Scientist: The target is a bacterial SCP2 domain-containing protein, with this sequence: MAYPFPSDEWLQVLVEVLNSDERYAEVAKNWEGDMTVVIEPEDGDERQDLPVAVYLDLWHGKCRSARFIDLEKEEMPDAAFTLRARIDNIQKLFTGQLDPIQAMMTRRLRVEGNMAYMLRNVPTVLDFVRCCQKVPIEE

The starting minibinder is: DDEEIKEFLRVFMDEVKSVDDPKRRKILLKYLKKFAKFAKKHGPGLKKIVKEAEDFIKYYENQ

Structure prediction before any mutation:
């Protein structure tokens, strides 16, 4: 079954994948950094449901909590990292149509935060994307 | 663009160099190889930085 993206259903499945995937548990076992994923509209695209921000409390190989951020009612959390991508790029990334290495290097997936820490732990970032790819999404 | 890819590779190599644990460095060298392969395919404007990355990998793997 494919889930609407982005959606509450999608996020709940993602949390389940992150907390049950044995490879992620090992690769990310020392990762200390909560993360906000910001999904941006394409230029000239006036989708009413974008931008959307998703907060994930990623800690030692687990996702301890996750929630959508209502950008009209609250400020972005001061998370350790912010990942930004336009909706088109993030859908390609999460469906395996865009290589995460290519996305990072060309800034189609933009990472903000402690860059030294992120680069020393790049395997964790890539494995997080792999887990996202395990969640079937519509469109 | 080429400049973003060049900067990514330079900063990544600096971080790999600063890692104390040889096992961790070895893992990061595997990713540097993947990054260099992508950059090599991306275009000829990256040949120099790709050569630098390849030489960097050789140095640390053959020590």

Where do they meet?

Colleague: Two binder helices cover a mostly helical target site. Ile101, Met105, Leu119 and Val122 supply hydrophobic surface, while Asp99, Arg107 and Arg120 carry charges. Residues numbered 99 and above are always the target's. Every structure and binding outcome here is computed, and none comes from an assay.

Scientist: Each variant is compared with its parent, the best design so far. What happens with phenylalanine 8 to leucine, valine 11 to alanine, lysine 34 to phenylalanine and phenylalanine 38 to leucine together?

Colleague: That variant is predicted to bind worse. Leu8 trades Met105 and Leu119 for Met115, while Ala11 and Leu38 only graze the target. Phe34 moves from Ile101 to Gln102 and Met105, and the binder repositions. Smaller side chains may underfill the interface, but no single substitution can be blamed.

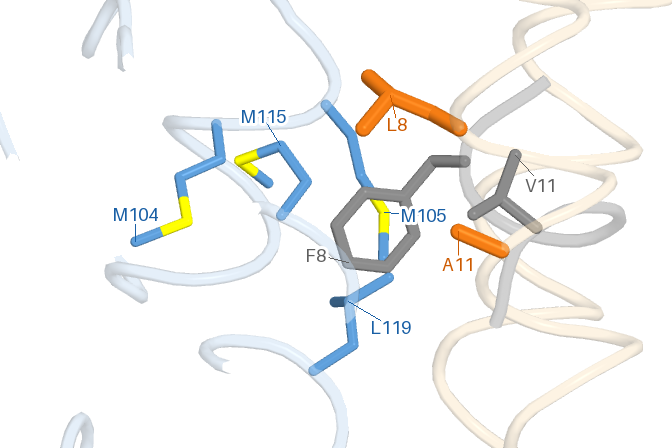
Phenylalanine 8 to leucine and valine 11 to alanine near Met105 and Leu119, with old side chains gray, new ones orange and target residues blue. Each close-up shows one of several predicted models, with close polar atoms joined by dashes; the text counts only contacts that most of the models share.

Scientist: And phenylalanine 38 to leucine alone, in the second helix?

Colleague: Predicted affinity falls. The ring lies against Gln102, Met105 and Thr106; leucine reaches Ile101 but gives up Thr106, and binder Leu9 loses Met105. A broad aromatic face probably covers this patch better.

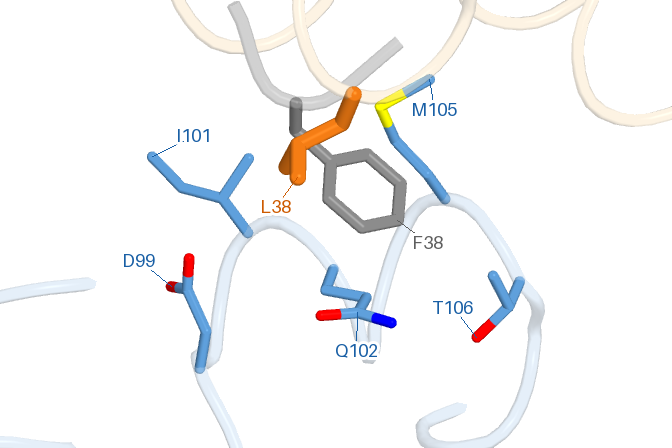
Phenylalanine 38 to leucine beside target Gln102, Met105 and Thr106.

Scientist: What about tyrosine 31 to leucine, in the same helix?

Colleague: It scores below the parent. Leucine keeps Val122 and Pro123 but falls short of Leu126, and binder Phe12 and Phe35 both lose Val122. The longer ring seems to span the patch and support its neighbours' packing.

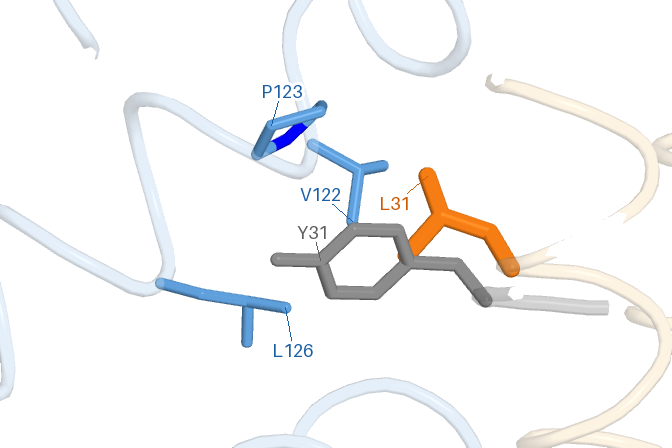
Tyrosine 31 to leucine beside target Val122, Pro123 and Leu126.

Scientist: In the first helix, how does glutamate 15 to lysine fare?

Colleague: It is predicted to bind far worse, with no reliable binding arrangement. Glutamate touches Ala116 and Leu119 and forms a salt bridge with Arg120. Lysine would put a positive charge beside that arginine, so repulsion is a plausible cause.

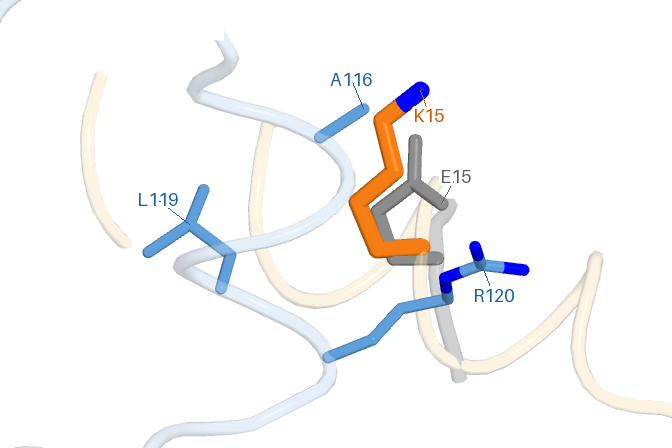
Glutamate 15 to lysine near target Ala116, Leu119 and Arg120.

Scientist: Suppose we combine isoleucine 5 to leucine, phenylalanine 8 to glutamate, phenylalanine 12 to glutamine and phenylalanine 38 to leucine.

Colleague: The modelled interface deteriorates sharply, and the binder cannot be placed with confidence. In the parent, Phe8 and Phe12 together cover Met105, Leu119 and Val122. Polar groups would be costly to bury there, though their effect cannot be separated from the other substitutions.

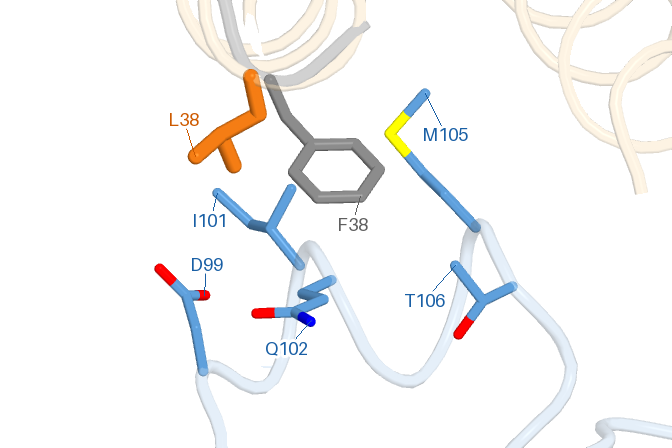
Phenylalanine 38 to leucine near target Gln102, Met105 and Thr106, with the variant overlaid on the parent's pose.

Scientist: What does glutamate 15 to isoleucine do?

Colleague: Predicted affinity rises, and this becomes the parent. The salt bridge goes, but isoleucine nestles against Ala116, Leu119 and Arg120, while binder Ile5 gains Thr106. An arginine has a hydrocarbon stem as well as a charged tip, and nonpolar packing here apparently outweighs charge pairing.

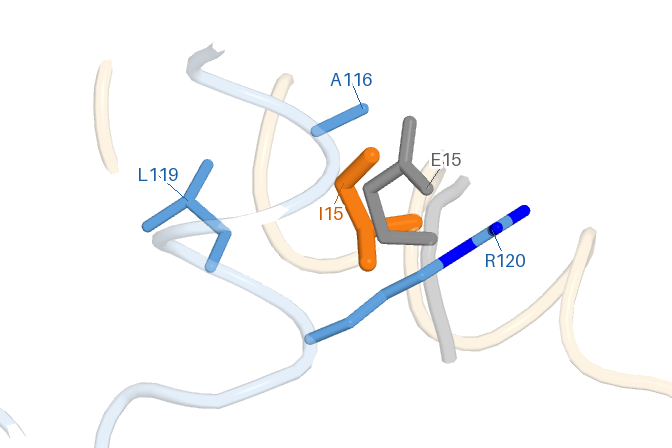
Glutamate 15 to isoleucine beside target Ala116, Leu119 and Arg120.

Scientist: And phenylalanine 35 to tyrosine, in the second helix?

Colleague: This is expected to enhance affinity, so it is carried forward with Ile15. The ring keeps Ile101 and Met105, exchanges Val122 for Gln102, and hydrogen-bonds to Asp99, presumably through its new hydroxyl. Binder Lys34 also leaves Ile101 for a salt bridge with Asp99. Tyrosine seems suited to this border between hydrophobic and charged surface.

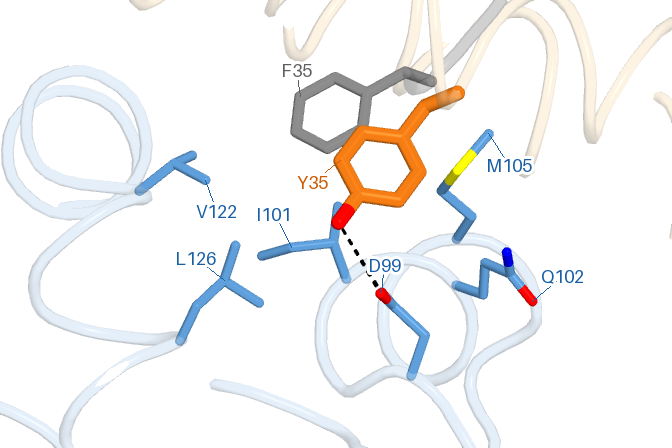
Phenylalanine 35 to tyrosine among target Asp99, Ile101, Gln102 and Met105.

Scientist: How about isoleucine 5 to valine, early in the first helix?

Colleague: Predicted binding is essentially unchanged, and the parent stays. The shorter valine keeps Met105 and drops Thr106, which suggests that this Thr106 contact contributes little.

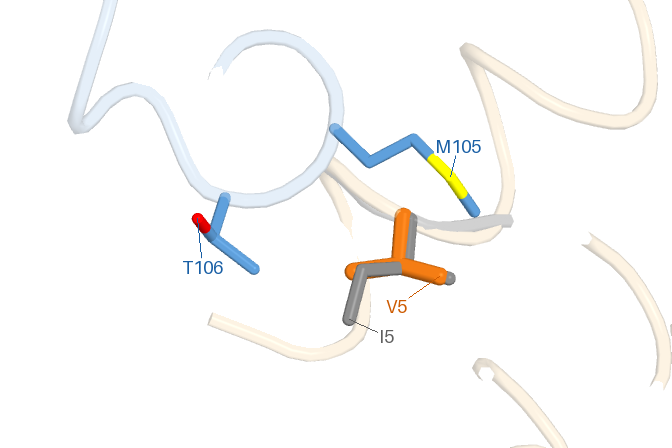
Isoleucine 5 to valine beside target Met105 and Thr106.

Scientist: Further along that helix, phenylalanine 12 to methionine?

Colleague: The variant is predicted to bind worse. Phenylalanine rests against Leu119 and Val122, whereas methionine only brushes Leu119, and binder Leu9 loses Met105. Both side chains are hydrophobic, so the ring's bulk and rigidity probably matter.

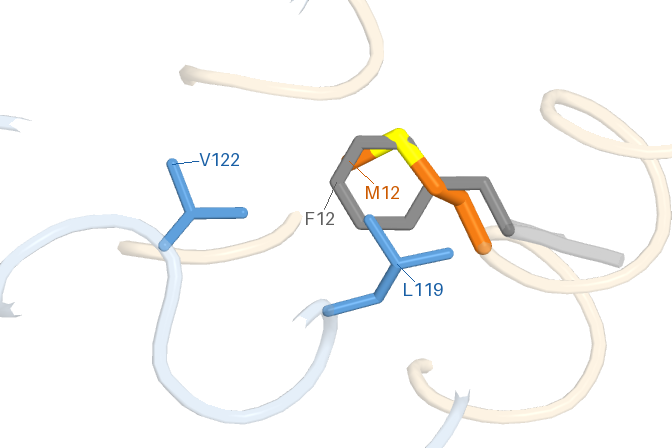
Phenylalanine 12 to methionine beside target Leu119 and Val122.

Scientist: What comes of tyrosine 35 to lysine?

Colleague: It scores far below the parent. Lysine forms a salt bridge with Asp99 and still touches Ile101 and Met105, but Gln102 is lost, as is binder Lys34's own bridge to Asp99. The charge pair merely changes hands, and a thin, charged chain likely makes a poor replacement for the ring.

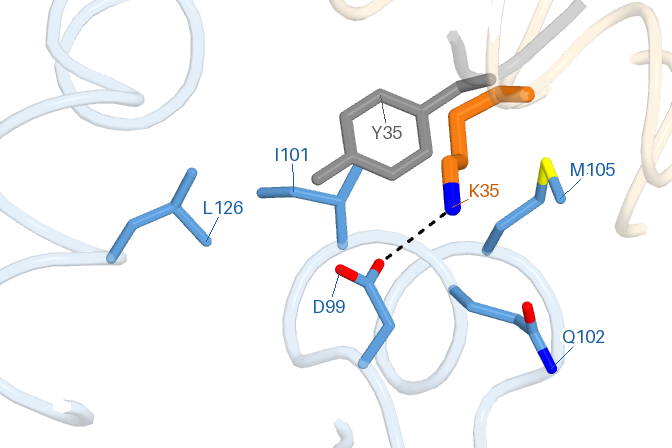
Tyrosine 35 to lysine near target Asp99, Ile101 and Met105.

Scientist: Take phenylalanine 8 to aspartate, leucine 9 to arginine, tyrosine 35 to tryptophan and phenylalanine 38 to leucine together.

Colleague: Predicted affinity falls steeply, and no dependable complex emerges. Charges replace two residues that cover Met105, and the hydroxyl facing Asp99 disappears. Either could hurt, and tryptophan cannot be judged separately.

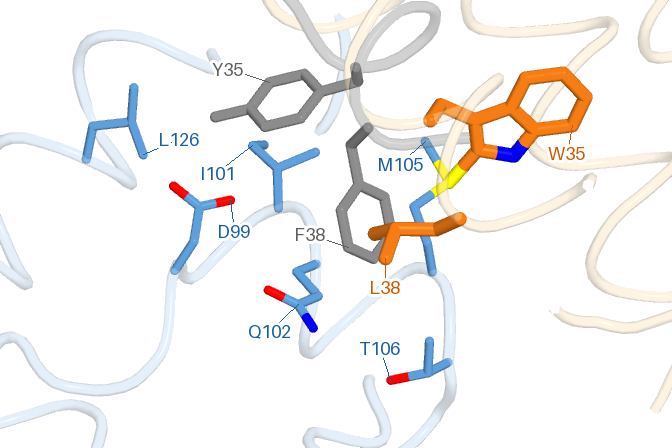
Tyrosine 35 to tryptophan and phenylalanine 38 to leucine near target Asp99, Ile101 and Met105.

Scientist: And histidine 42 to leucine, late in the second helix?

Colleague: It scores level with the parent, so histidine remains. Either side chain only skims Thr106, probably too lightly for its chemistry to count.

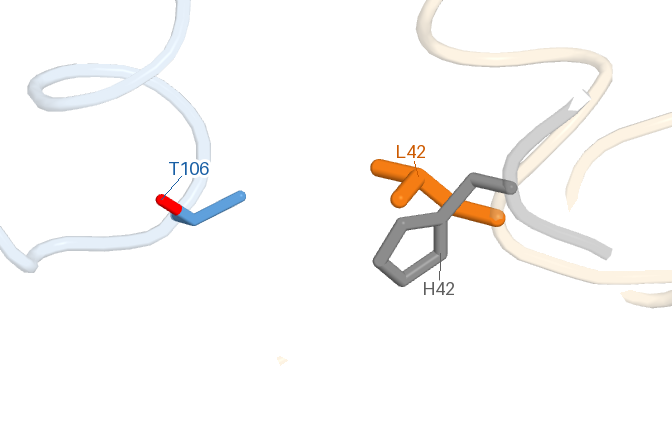
Histidine 42 to leucine near target Thr106.

Scientist: What about phenylalanine 8 to isoleucine, leucine 9 to arginine, leucine 28 to isoleucine and tyrosine 31 to arginine?

Colleague: That combination is expected to reduce affinity greatly, and the binder's placement becomes uncertain. In the parent, Leu9 meets Met105 and Tyr31 meets Val122 and Leu126. Arginines facing those hydrophobic residues could be responsible, as could removing the ring at position 8.

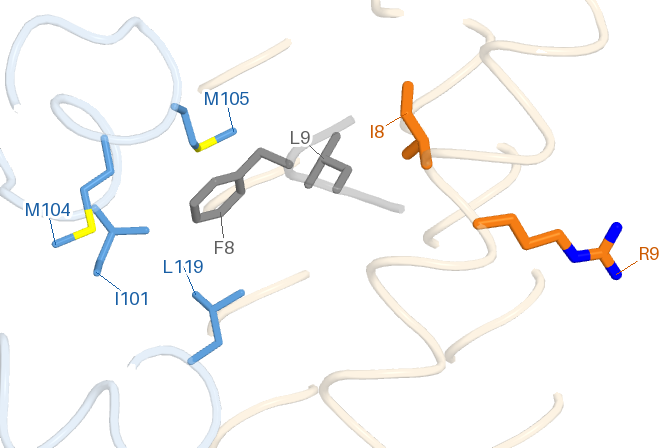
Phenylalanine 8 to isoleucine and leucine 9 to arginine near target Ile101, Met105 and Leu119, with the variant overlaid on the parent's pose.

Scientist: How do glutamate 4 to alanine, isoleucine 5 to alanine, valine 11 to isoleucine and leucine 28 to histidine fare together?

Colleague: The modelled interface improves, and this variant becomes the parent. Ala4 gives up the salt bridge with Arg107 but touches both it and Met105. Ala5 loses Thr106 and forms a backbone-to-backbone hydrogen bond with Met105. Ile11 engages Ala116 and Leu119, where valine hardly reaches Leu119, and His28 lies against Arg120 as leucine does. Small residues may let the first helix settle closer while isoleucine fills a gap, but the credit belongs to the set.

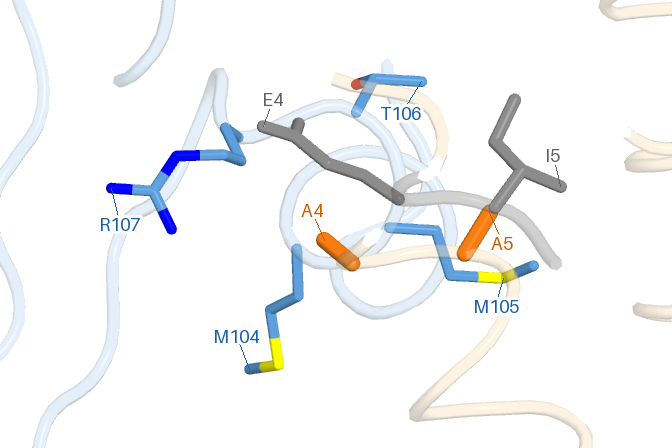
Glutamate 4 to alanine and isoleucine 5 to alanine beside target Met105, Thr106 and Arg107.

Scientist: In that background, what does isoleucine 15 to glutamate do?

Colleague: It is predicted to bind worse. Glutamate restores the salt bridge with Arg120 and touches Ala116, but loses Leu119, while binder Ala4 loses Met105. Again, nonpolar packing appears more valuable here than the charge pair.

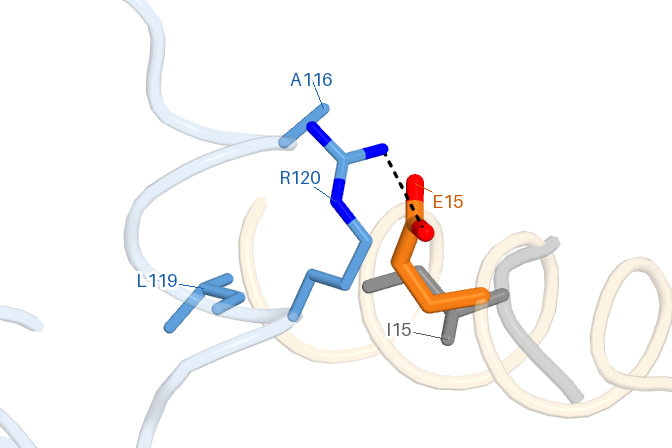
Isoleucine 15 to glutamate beside target Ala116, Leu119 and Arg120.

Scientist: And isoleucine 15 to tyrosine?

Colleague: Predicted affinity falls. Tyrosine keeps Arg120 but loses Leu119, and binder Phe8 leaves Ile101. Binder His28 swaps its packing against Arg120 for a hydrogen bond to that residue's backbone. A compact, branched side chain seems to fit better than a long ring.

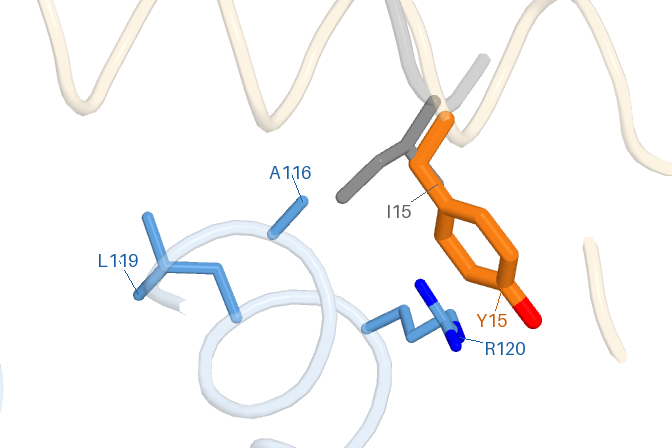
Isoleucine 15 to tyrosine near target Leu119 and Arg120.

Scientist: What of alanine 5 to tyrosine, phenylalanine 12 to leucine, tyrosine 31 to lysine and phenylalanine 38 to serine?

Colleague: The variant scores far below the parent and has no convincing docked position. It removes rings that cover Leu119, Val122, Leu126 and Met105, and adds bulk where the backbones meet. Lost packing and crowding are both plausible, but cannot be told apart.

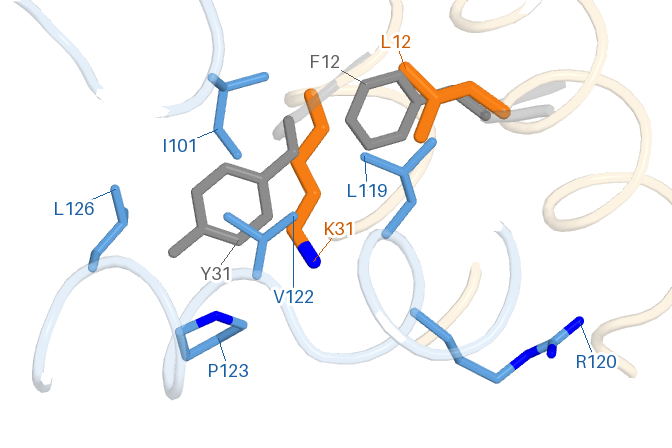
Tyrosine 31 to lysine and phenylalanine 12 to leucine near target Leu119, Val122 and Leu126.

Scientist: Which design is best overall?

Colleague: The one carrying Ala4, Ala5, Ile11, Ile15, His28 and Tyr35: DDEAAKEFLRIFMDIVKSVDDPKRRKIHLKYLKKYAKFAKKHGPGLKKIVKEAEDFIKYYENQ

It is predicted to bind far better than the start, with a confidently modelled interface.

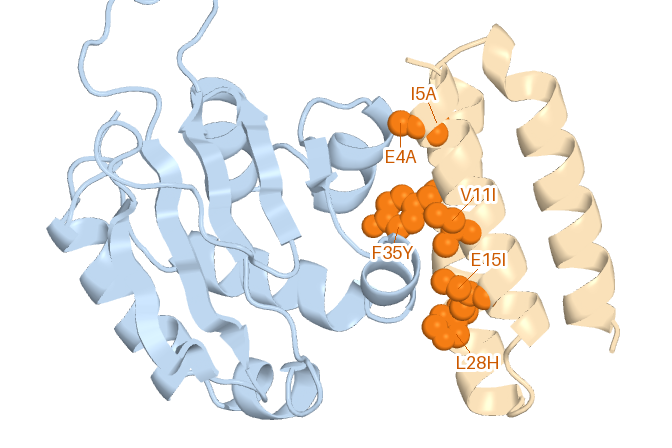
The final complex, with the target pale blue, the binder pale orange and side chains that differ from the start as orange spheres.

Scientist: So what does this target want from a binder?

Colleague: The predictions favor aromatic cover of its hydrophobic surface: Phe12 over Leu119 and Val122, Tyr31 reaching Leu126, and Phe38 over Gln102, Met105 and Thr106. Phe8 and Leu9 also cover Met105, though neither is varied alone. Position 35 does best with tyrosine, which combines packing with a hydrogen bond to Asp99, and position 15 with a compact hydrophobe against Leu119 and Arg120. Alanines at 4 and 5, Ile11 and His28 are favored as a group, while position 42 looks tolerant.

Scientist: And what should a designer avoid?

Colleague: The predictions argue against replacing those rings with slimmer side chains, putting charges onto the hydrophobic patch, or placing lysine at 15 or 35. At both of those positions, they favor well-fitted packing over a salt bridge.